# Mutating a two-helix minibinder against an ArsR-type protein

The surface this binder covers is a mostly helical patch, where a tyrosine and several aliphatic side chains lie among charged residues and short stretches of loop. It belongs to an HTH arsR-type domain-containing protein from unclassified Candidatus Saccharibacteria.

Target sequence: MIGQQKIQTKDPAVRIYKALANPTRLSLVRKLADKPRGEDGGELCAKSLLSQPTMSHHLAKLVEAGIVIESKYITRKSYILNRKLLAINGIDVNRL

The binder has 63 residues folded into two helices, and it starts as: GSEESLEERFERFLKRFEKIQRELAKNGKGSPEENRRLISQLQTMFAQFVAEMEEEEKRKKKN

The predicted pose of the binder on its target:
Amino acid sequence: MIGQQKIQTKDPAVRIYKALANPTRLSLVRKLADKPRGEDGGELCAKSLLSQPTMSHHLAKLVEAGIVIESKYITRKSYILNRKLLAINGIDVNRL
Amino acid sequence: GSEESLEERFERFLKRFEKIQRELAKNGKGSPEENRRLISQLQTMFAQFVAEMEEEEKRKKKN
Repeated sequence: MIGQQKIQTKDPAVRIYKALANPTRLSLVRKLADKPRGEDGGELCAKSLLSQPTMSHHLAKLVEAGIVIESKYITRKSYILNRKLLAINGIDVNRL
Repeated sequence: GSEESLEERFERFLKRFEKIQRELAKNGKGSPEENRRLISQLQTMFAQFVAEMEEEEKRKKKN
């Protein structure tokens, strides 16, 4: 189903908090906070005990919100927190 | 009363917050201190939301 949206959420703080207001996504962010250089997607999936499609769904939400940066190398993906964006919006990842 | 999830309650708060921030930014009248205060309120509400989620999960985590 293709929906059209005219609603613009331009405030990055609102987008960030909306994406973090989910237990699974908050847990993923906490795991990434322990990895300043990022985490491999397979490792993150194993640590989270989530299925790959479930993890991918939640990570996509975090990437869309700017909270997480996804990097691709051939067939592997890695994820790292956008700590600068989070700090500008008043989120200290060490206190999540 | 009817049981609104914590996530739904927080989303309603965020919508109100977004409206206030939009008004302040568009008018150019909001002081930096007021914007800082609004962000601080959002942080506090989010911290409370997280604490409640985690307490709920821990209480349900009987062995």

On the binder's first helix, Phe10, Glu11 and Leu14 lie across target Tyr17, Lys18 and Ala21, while Gln21 hydrogen bonds to target Asp11. The second helix runs from Leu42 and Gln43, beside target Tyr17 and Gly90, through Phe46, Phe49, Val50 and Met53, to a salt bridge between Glu54 and target Arg30.

Each mutant is compared with the parent sequence it is made from, meaning the best design so far. All structures and outcomes here come from computed predictions, with no affinity ever measured.

Mutant 1. Phe17Ala, in the binder's first helix, sends computed binding sharply up. The phenylalanine has no stable contact with the target, whereas the alanine rests against target Tyr17 in a shifted pose. Binder Phe13 now reaches that tyrosine too, Phe10 meets target Lys18 and Gln21 meets target Ala13, although Leu42 loses its hold on the tyrosine. Removing the bulky ring probably lets the helix settle more snugly. Ala17 is carried forward.

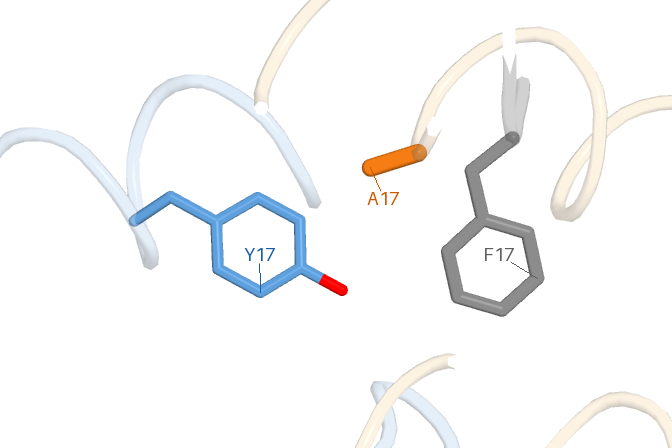
Phe17Ala beside target Tyr17, with the old binder laid onto the new pose, the old side chain in gray, the new one in orange and the target residue in blue. Only one of the repeated predictions is pictured each time, with dashes for its possible hydrogen bonds; the description keeps to bonds found in a majority of the models.

Mutant 2. Gly1Ser, at the binder's N-terminus, leaves computed binding essentially unchanged. Neither residue engages the target from this loop. Elsewhere, binder Glu18 comes near the similarly charged target Asp11, with no evident net cost. The parent sequence keeps its glycine.

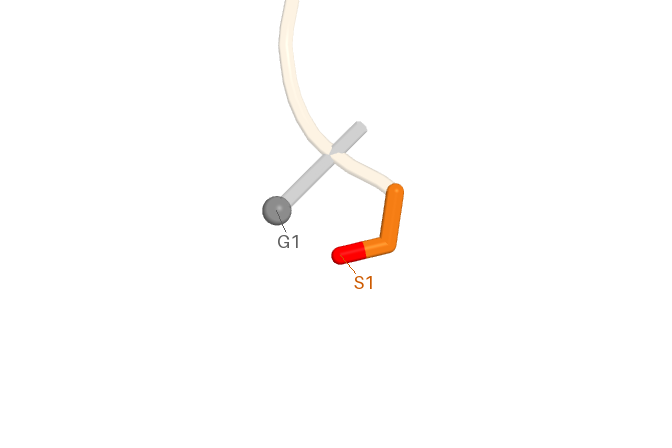
Gly1Ser, with the old binder laid onto the new pose and no target residue near enough to draw.

Mutant 3. With Ile39Leu, in the second helix, computed binding goes up. Isoleucine only grazes target Ala87, Ile88 and Gly90, and leucine grazes the same residues plus Asn89. Moving the branch away from the backbone generally suits a helix and may improve the fit here, but such faint contacts do not fully explain the gain. Leu39 joins the parent sequence.

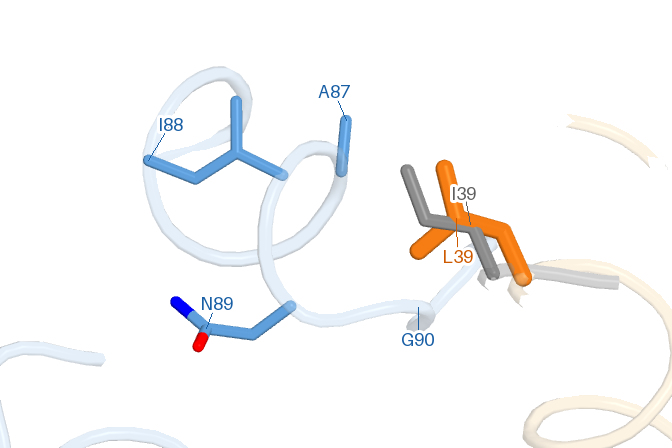
Ile39Leu with target Ala87, Ile88, Asn89 and Gly90.

Mutant 4. One turn along, Gln43Asp takes computed binding down steeply. Glutamine lies against target Gly90, while aspartate finds no lasting partner and the binder adopts a different pose. The shorter, negatively charged side chain probably cannot engage this target loop as a long, neutral amide does. Gln43 stays.

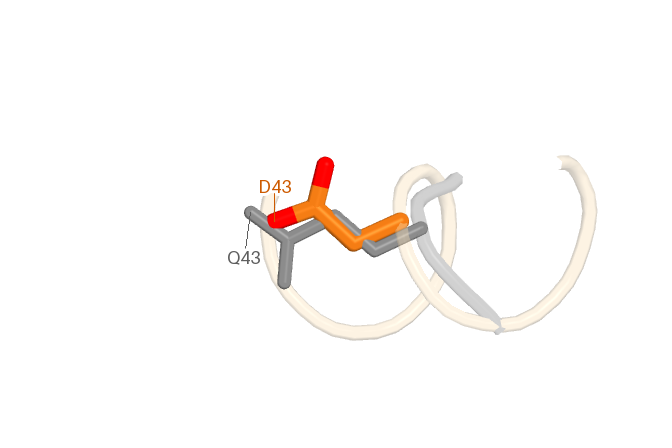
Gln43Asp, with the old binder superimposed on the new pose and no target residue within drawing range.

Mutant 5. Glu57Lys reverses a charge late in the second helix, and computed binding goes down. Both side chains touch target Pro23, so the local contacts offer little explanation. Farther away, binder Gln43 trades its packing against target Gly90 for Arg95. A positive charge may be less welcome near the target helix that bears Arg30, and the parent sequence retains glutamate.

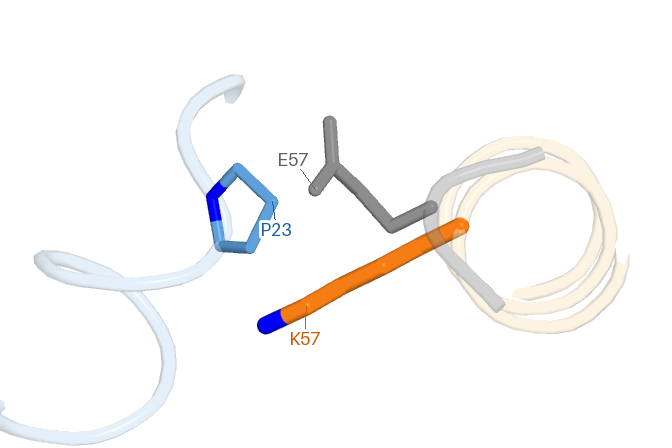
Glu57Lys next to target Pro23.

Mutant 6. Met53Glu, also in the second helix, brings computed binding far down. Methionine spreads over target Ala21, Asn22, Pro23 and Leu26, of which glutamate keeps only Pro23. Some contacts form earlier in the helix, but binder Leu14 and Ala17 come away from target Tyr17. A carboxylate is costly to remove from water, which likely makes it a poor substitute on this largely nonpolar patch. The mutation is dropped.

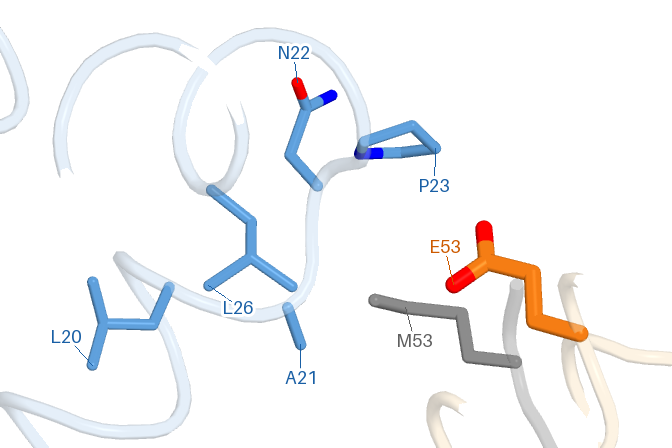
Met53Glu among target Leu20, Ala21, Asn22, Pro23 and Leu26.

Mutant 7. Phe46Tyr adds a hydroxyl in the middle of the second helix, and computed binding goes down a long way. Tyrosine preserves the contacts with target Tyr17, Leu20 and Leu96 and even adds a hydrogen bond to the Leu20 backbone. However, binder Phe10, Leu14 and Ala17 all lose touch with target Tyr17. Making room for the hydroxyl seems to disturb more packing than the bond repays, so Phe46 remains.

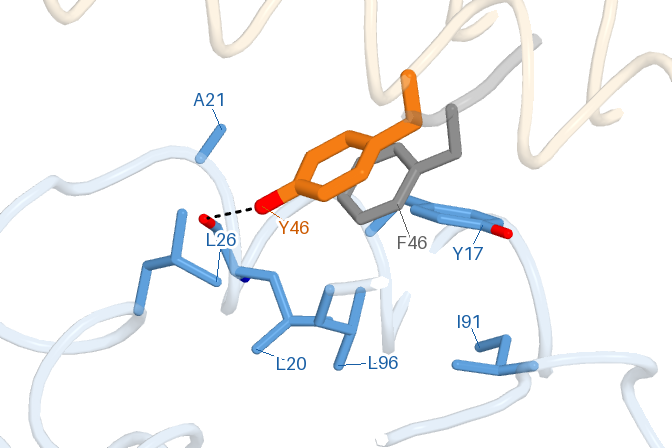
Phe46Tyr with target Tyr17, Leu20, Ala21, Leu26, Ile91 and Leu96.

Mutant 8. Leu42Ile, a turn earlier in the same helix, moves computed binding up. Leucine merely brushes target Tyr17, Asn89 and Gly90, whereas isoleucine sits firmly against Tyr17 and Gly90. Around it, binder Gln21 gains a hydrogen bond to target Tyr17, Leu39 closes onto target Asn89, and Gln43 reaches target Arg95. The two isomers have the same size and similar hydrophobicity, so shape is the likely cause. Ile42 enters the parent sequence alongside Ala17 and Leu39.

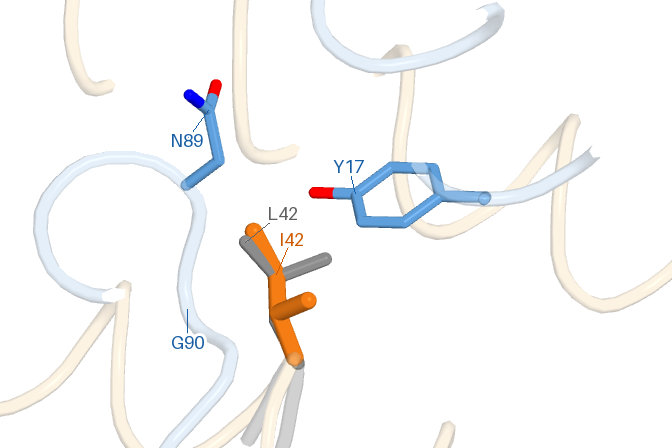
Leu42Ile with target Tyr17, Asn89 and Gly90.

Mutant 9. After Thr44Glu, computed binding holds about level. This second-helix position makes no persistent contact with the target as either residue, so the added charge presumably stays in water. The mutation is not kept.

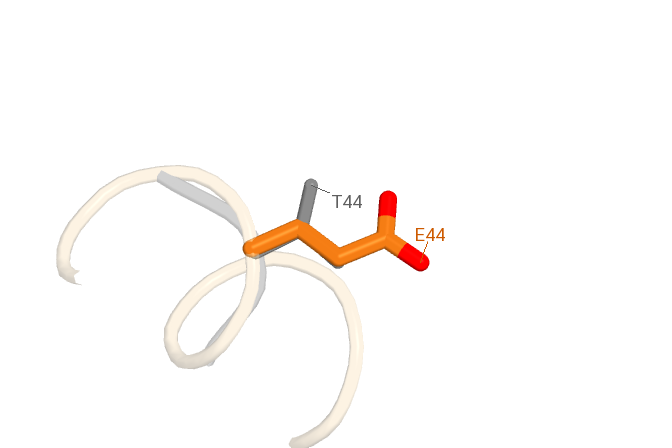
Thr44Glu, with no target residue close enough to show.

Mutant 10. Phe10Trp enlarges a ring in the first helix and drives computed binding sharply down. Tryptophan touches target Tyr17, Lys18 and Ala21 just as phenylalanine does, and binder Gln43 gains a hydrogen bond to the backbone of target Asp92. These contacts do not account for the loss, though the larger indole may fit the site less comfortably. Phe10 is retained.

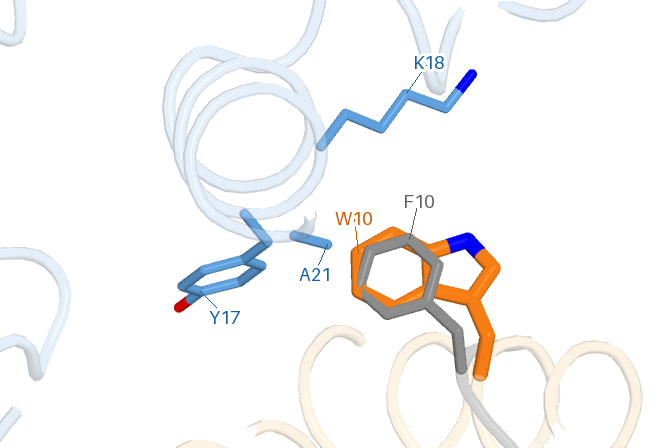
Phe10Trp against target Tyr17, Lys18 and Ala21.

Mutant 11. Phe46Tyr, now made in the parent sequence carrying Ile42, again takes computed binding far down. The ring keeps target Leu20 and Leu96, exchanges Ile91 for Tyr17, and once more hydrogen bonds to the Leu20 backbone. The pose shifts: binder Gln21 loses its hydrogen bond to target Tyr17, Gln43 its packing with target Arg95, and Met53 its contact with target Ala21. In both backgrounds, the hydroxyl appears to be satisfied at the expense of the wider interface. Phenylalanine stays.

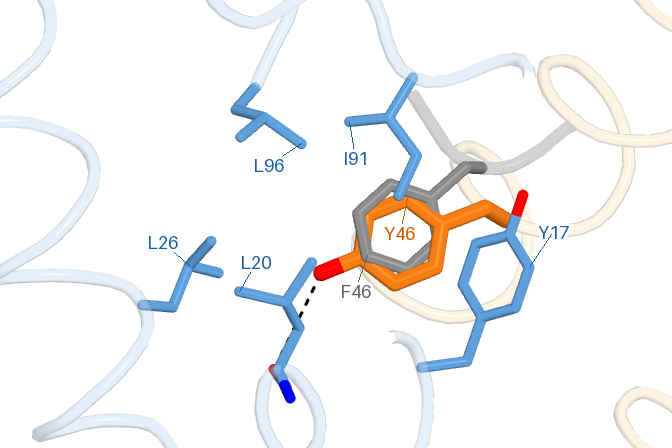
Phe46Tyr with target Tyr17, Leu20, Leu26, Ile91 and Leu96.

Mutant 12. Glu18Leu, in the first helix, makes no real difference to computed binding. It replaces a negative charge near target Asp11 with a nonpolar contact to target Val14. Both changes sound helpful, so the flat result suggests that neither the repulsion nor the new contact carries much weight. The parent sequence keeps Glu18.

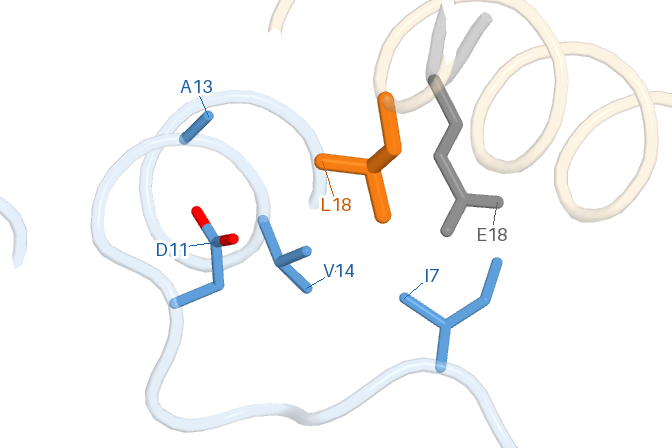
Glu18Leu near target Ile7, Asp11, Ala13 and Val14.

Mutant 13. With Lys61Ala, near the binder's C-terminus, computed binding stays about where it is. Neither side chain has a regular partner on the target, and this end of the second helix appears to lie beyond the interface. The mutation is left behind.

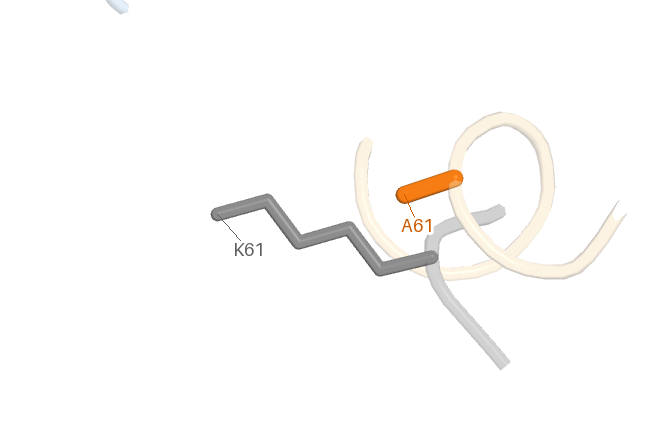
Lys61Ala, with no target residue near enough to appear.

Mutant 14. Gln21Arg, in the first helix, leaves computed binding much the same. Glutamine touches target Ala13 and hydrogen bonds to target Tyr17 and Asn89. Arginine keeps Ala13 but swaps those bonds for a salt bridge with target Asp11. Binder Leu14 also picks up target Ile7, while Ala17 and Leu39 lose their packing against target Tyr17 and Asn89, respectively. The gains and losses seem to cancel, and Gln21 remains.

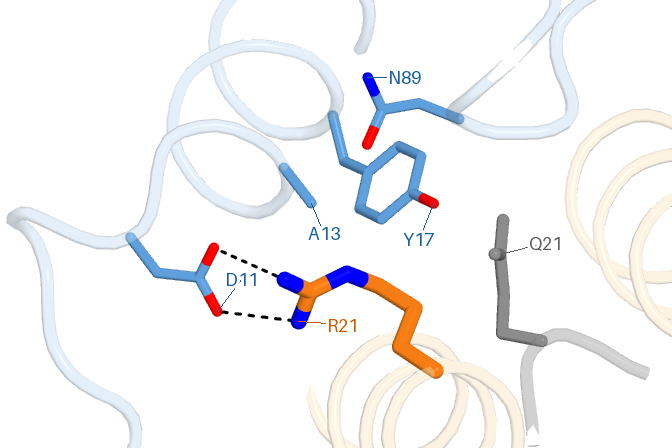
Gln21Arg with target Asp11, Ala13, Tyr17 and Asn89.

Mutant 15. Gln43Val, in the second helix, sends computed binding steeply down. In the current parent sequence, glutamine lies along target Asp92 and Arg95 and hydrogen bonds to the arginine, while its backbone bonds to that of target Gly90. Valine manages only to rest against Gly90. Together with the aspartate result, this suggests that the position needs glutamine's reach as well as its hydrogen bonding. Valine is not carried forward.

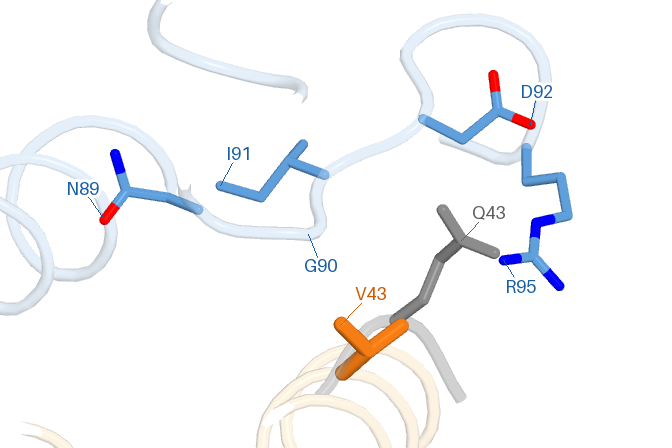
Gln43Val beside target Asn89, Gly90, Ile91, Asp92 and Arg95.

Mutant 16. When the first helix takes Phe13Met, computed binding goes down. Phenylalanine presses against target Tyr17, which methionine only skims, and a new contact between binder Leu14 and target Lys18 does not make up the difference. A flat, rigid ring probably complements the tyrosine better than a flexible chain does. Phe13 keeps its place.

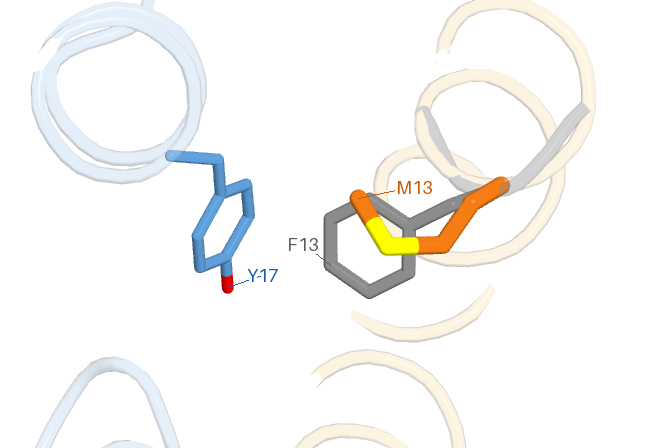
Phe13Met next to target Tyr17.

Mutant 17. Val50Ser, in the second helix, brings computed binding down. Valine makes a hydrophobic contact with target Leu26 that the smaller, polar serine nearly loses. Binder Leu14, Ala17 and Gln21 also give up interactions with target Tyr17, although Leu14 and Gln43 find others. The valine may therefore help to seat the whole binder, and it is retained.

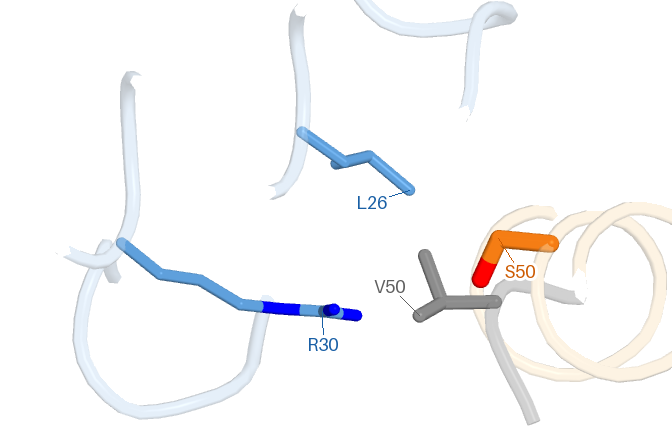
Val50Ser with target Leu26 and Arg30.

Mutant 18. Met53Glu, this time with Ile42 present, pushes computed binding far down once more. Methionine covers target Ala21, Asn22 and Pro23, but glutamate touches only the proline. Binder Phe10, Leu14 and Ala17 lose target Tyr17, and new contacts from Leu14 and Gln43 do not compensate. The repeat supports the idea that this patch prefers a nonpolar partner. Met53 stays.

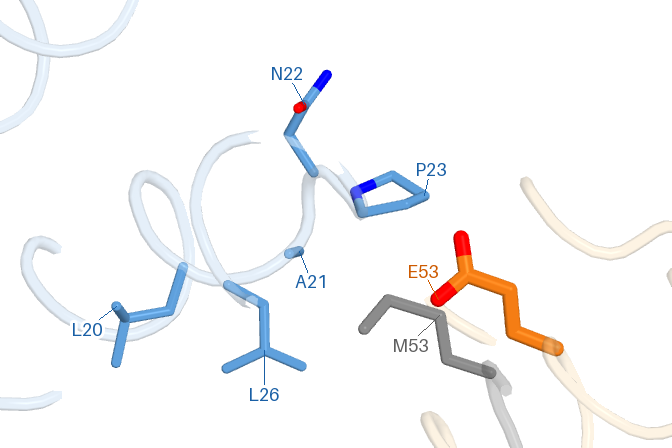
Met53Glu with target Leu20, Ala21, Asn22, Pro23 and Leu26.

Mutant 19. Glu18Phe puts a ring on the first helix, and computed binding goes down sharply. Where glutamate sits near target Asp11, phenylalanine lies against target Ala13 and Tyr17, and the pose shifts. Binder Glu11 gains a salt bridge to target Lys18 and Ser40 a backbone hydrogen bond to target Arg95, but Phe13 and Ala17 lose the tyrosine and Phe10 loses the lysine. Since leucine is tolerated here, the likely problem is the ring's bulk more than the missing charge. The parent sequence is unchanged.

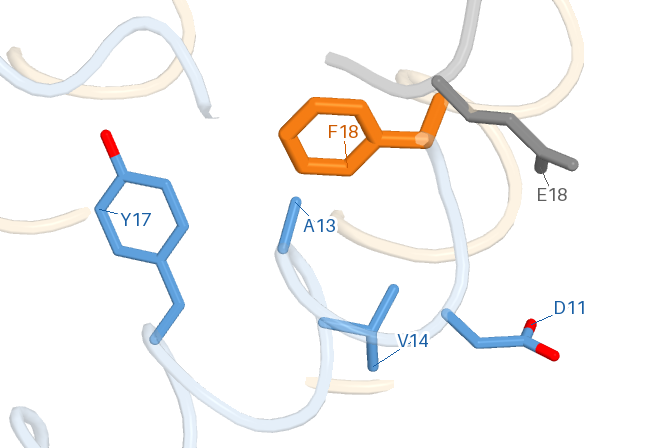
Glu18Phe near target Asp11, Ala13, Val14 and Tyr17, with the old binder laid onto the new pose.

The best design overall is mutant 8, which combines Phe17Ala, Ile39Leu and Leu42Ile and has computed binding far above that of the starting design.

Final sequence: GSEESLEERFERFLKRAEKIQRELAKNGKGSPEENRRLLSQIQTMFAQFVAEMEEEEKRKKKN

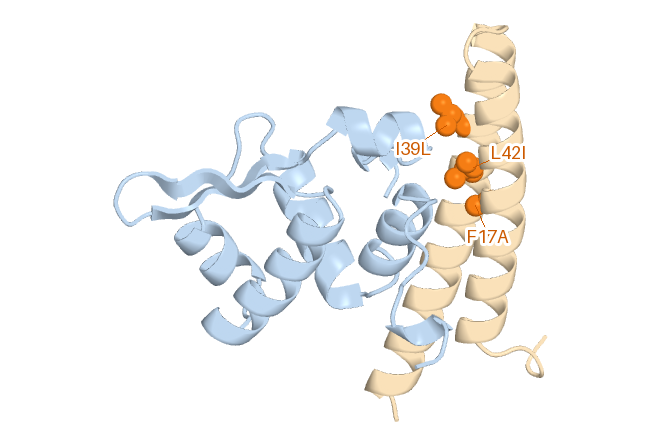
The whole final complex, with the target in pale blue, the binder in pale orange and the side chains that differ from the start as orange spheres.

The predictions favor a binder that fits closely around target Tyr17. In the confidently modelled final interface, binder Phe10, Phe13, Leu14, Ala17 and Ile42 surround that ring, and Gln21 hydrogen bonds to it. Size and shape matter: phenylalanine is preferred to tryptophan at position 10 and to methionine at 13, a small alanine to phenylalanine at 17, and isoleucine to leucine at 42.

Along the rest of the second helix, the predictions favor leucine at 39 against target Asn89 and Gly90, and a long, neutral glutamine at 43 reaching target Asp92 and Arg95. A nonpolar strip follows, with Phe46 against target Leu20, Ile91 and Leu96, Val50 against Leu26, and Met53 across Ala21 to Pro23. Glutamate is preferred to lysine at 57. Binder Phe49 and Glu54 also meet the target, at Ala21 and Arg30, though no mutant tests them.

The changes to avoid, by these predictions, are polar or charged groups at binder positions 46, 50 and 53, shorter side chains at 43, and bulky rings at 17 or 18. The mutations tried away from the interface, at 1, 44 and 61, make little difference. Within it, a new hydrogen bond or salt bridge is not expected to help if it comes at the cost of the fit around target Tyr17.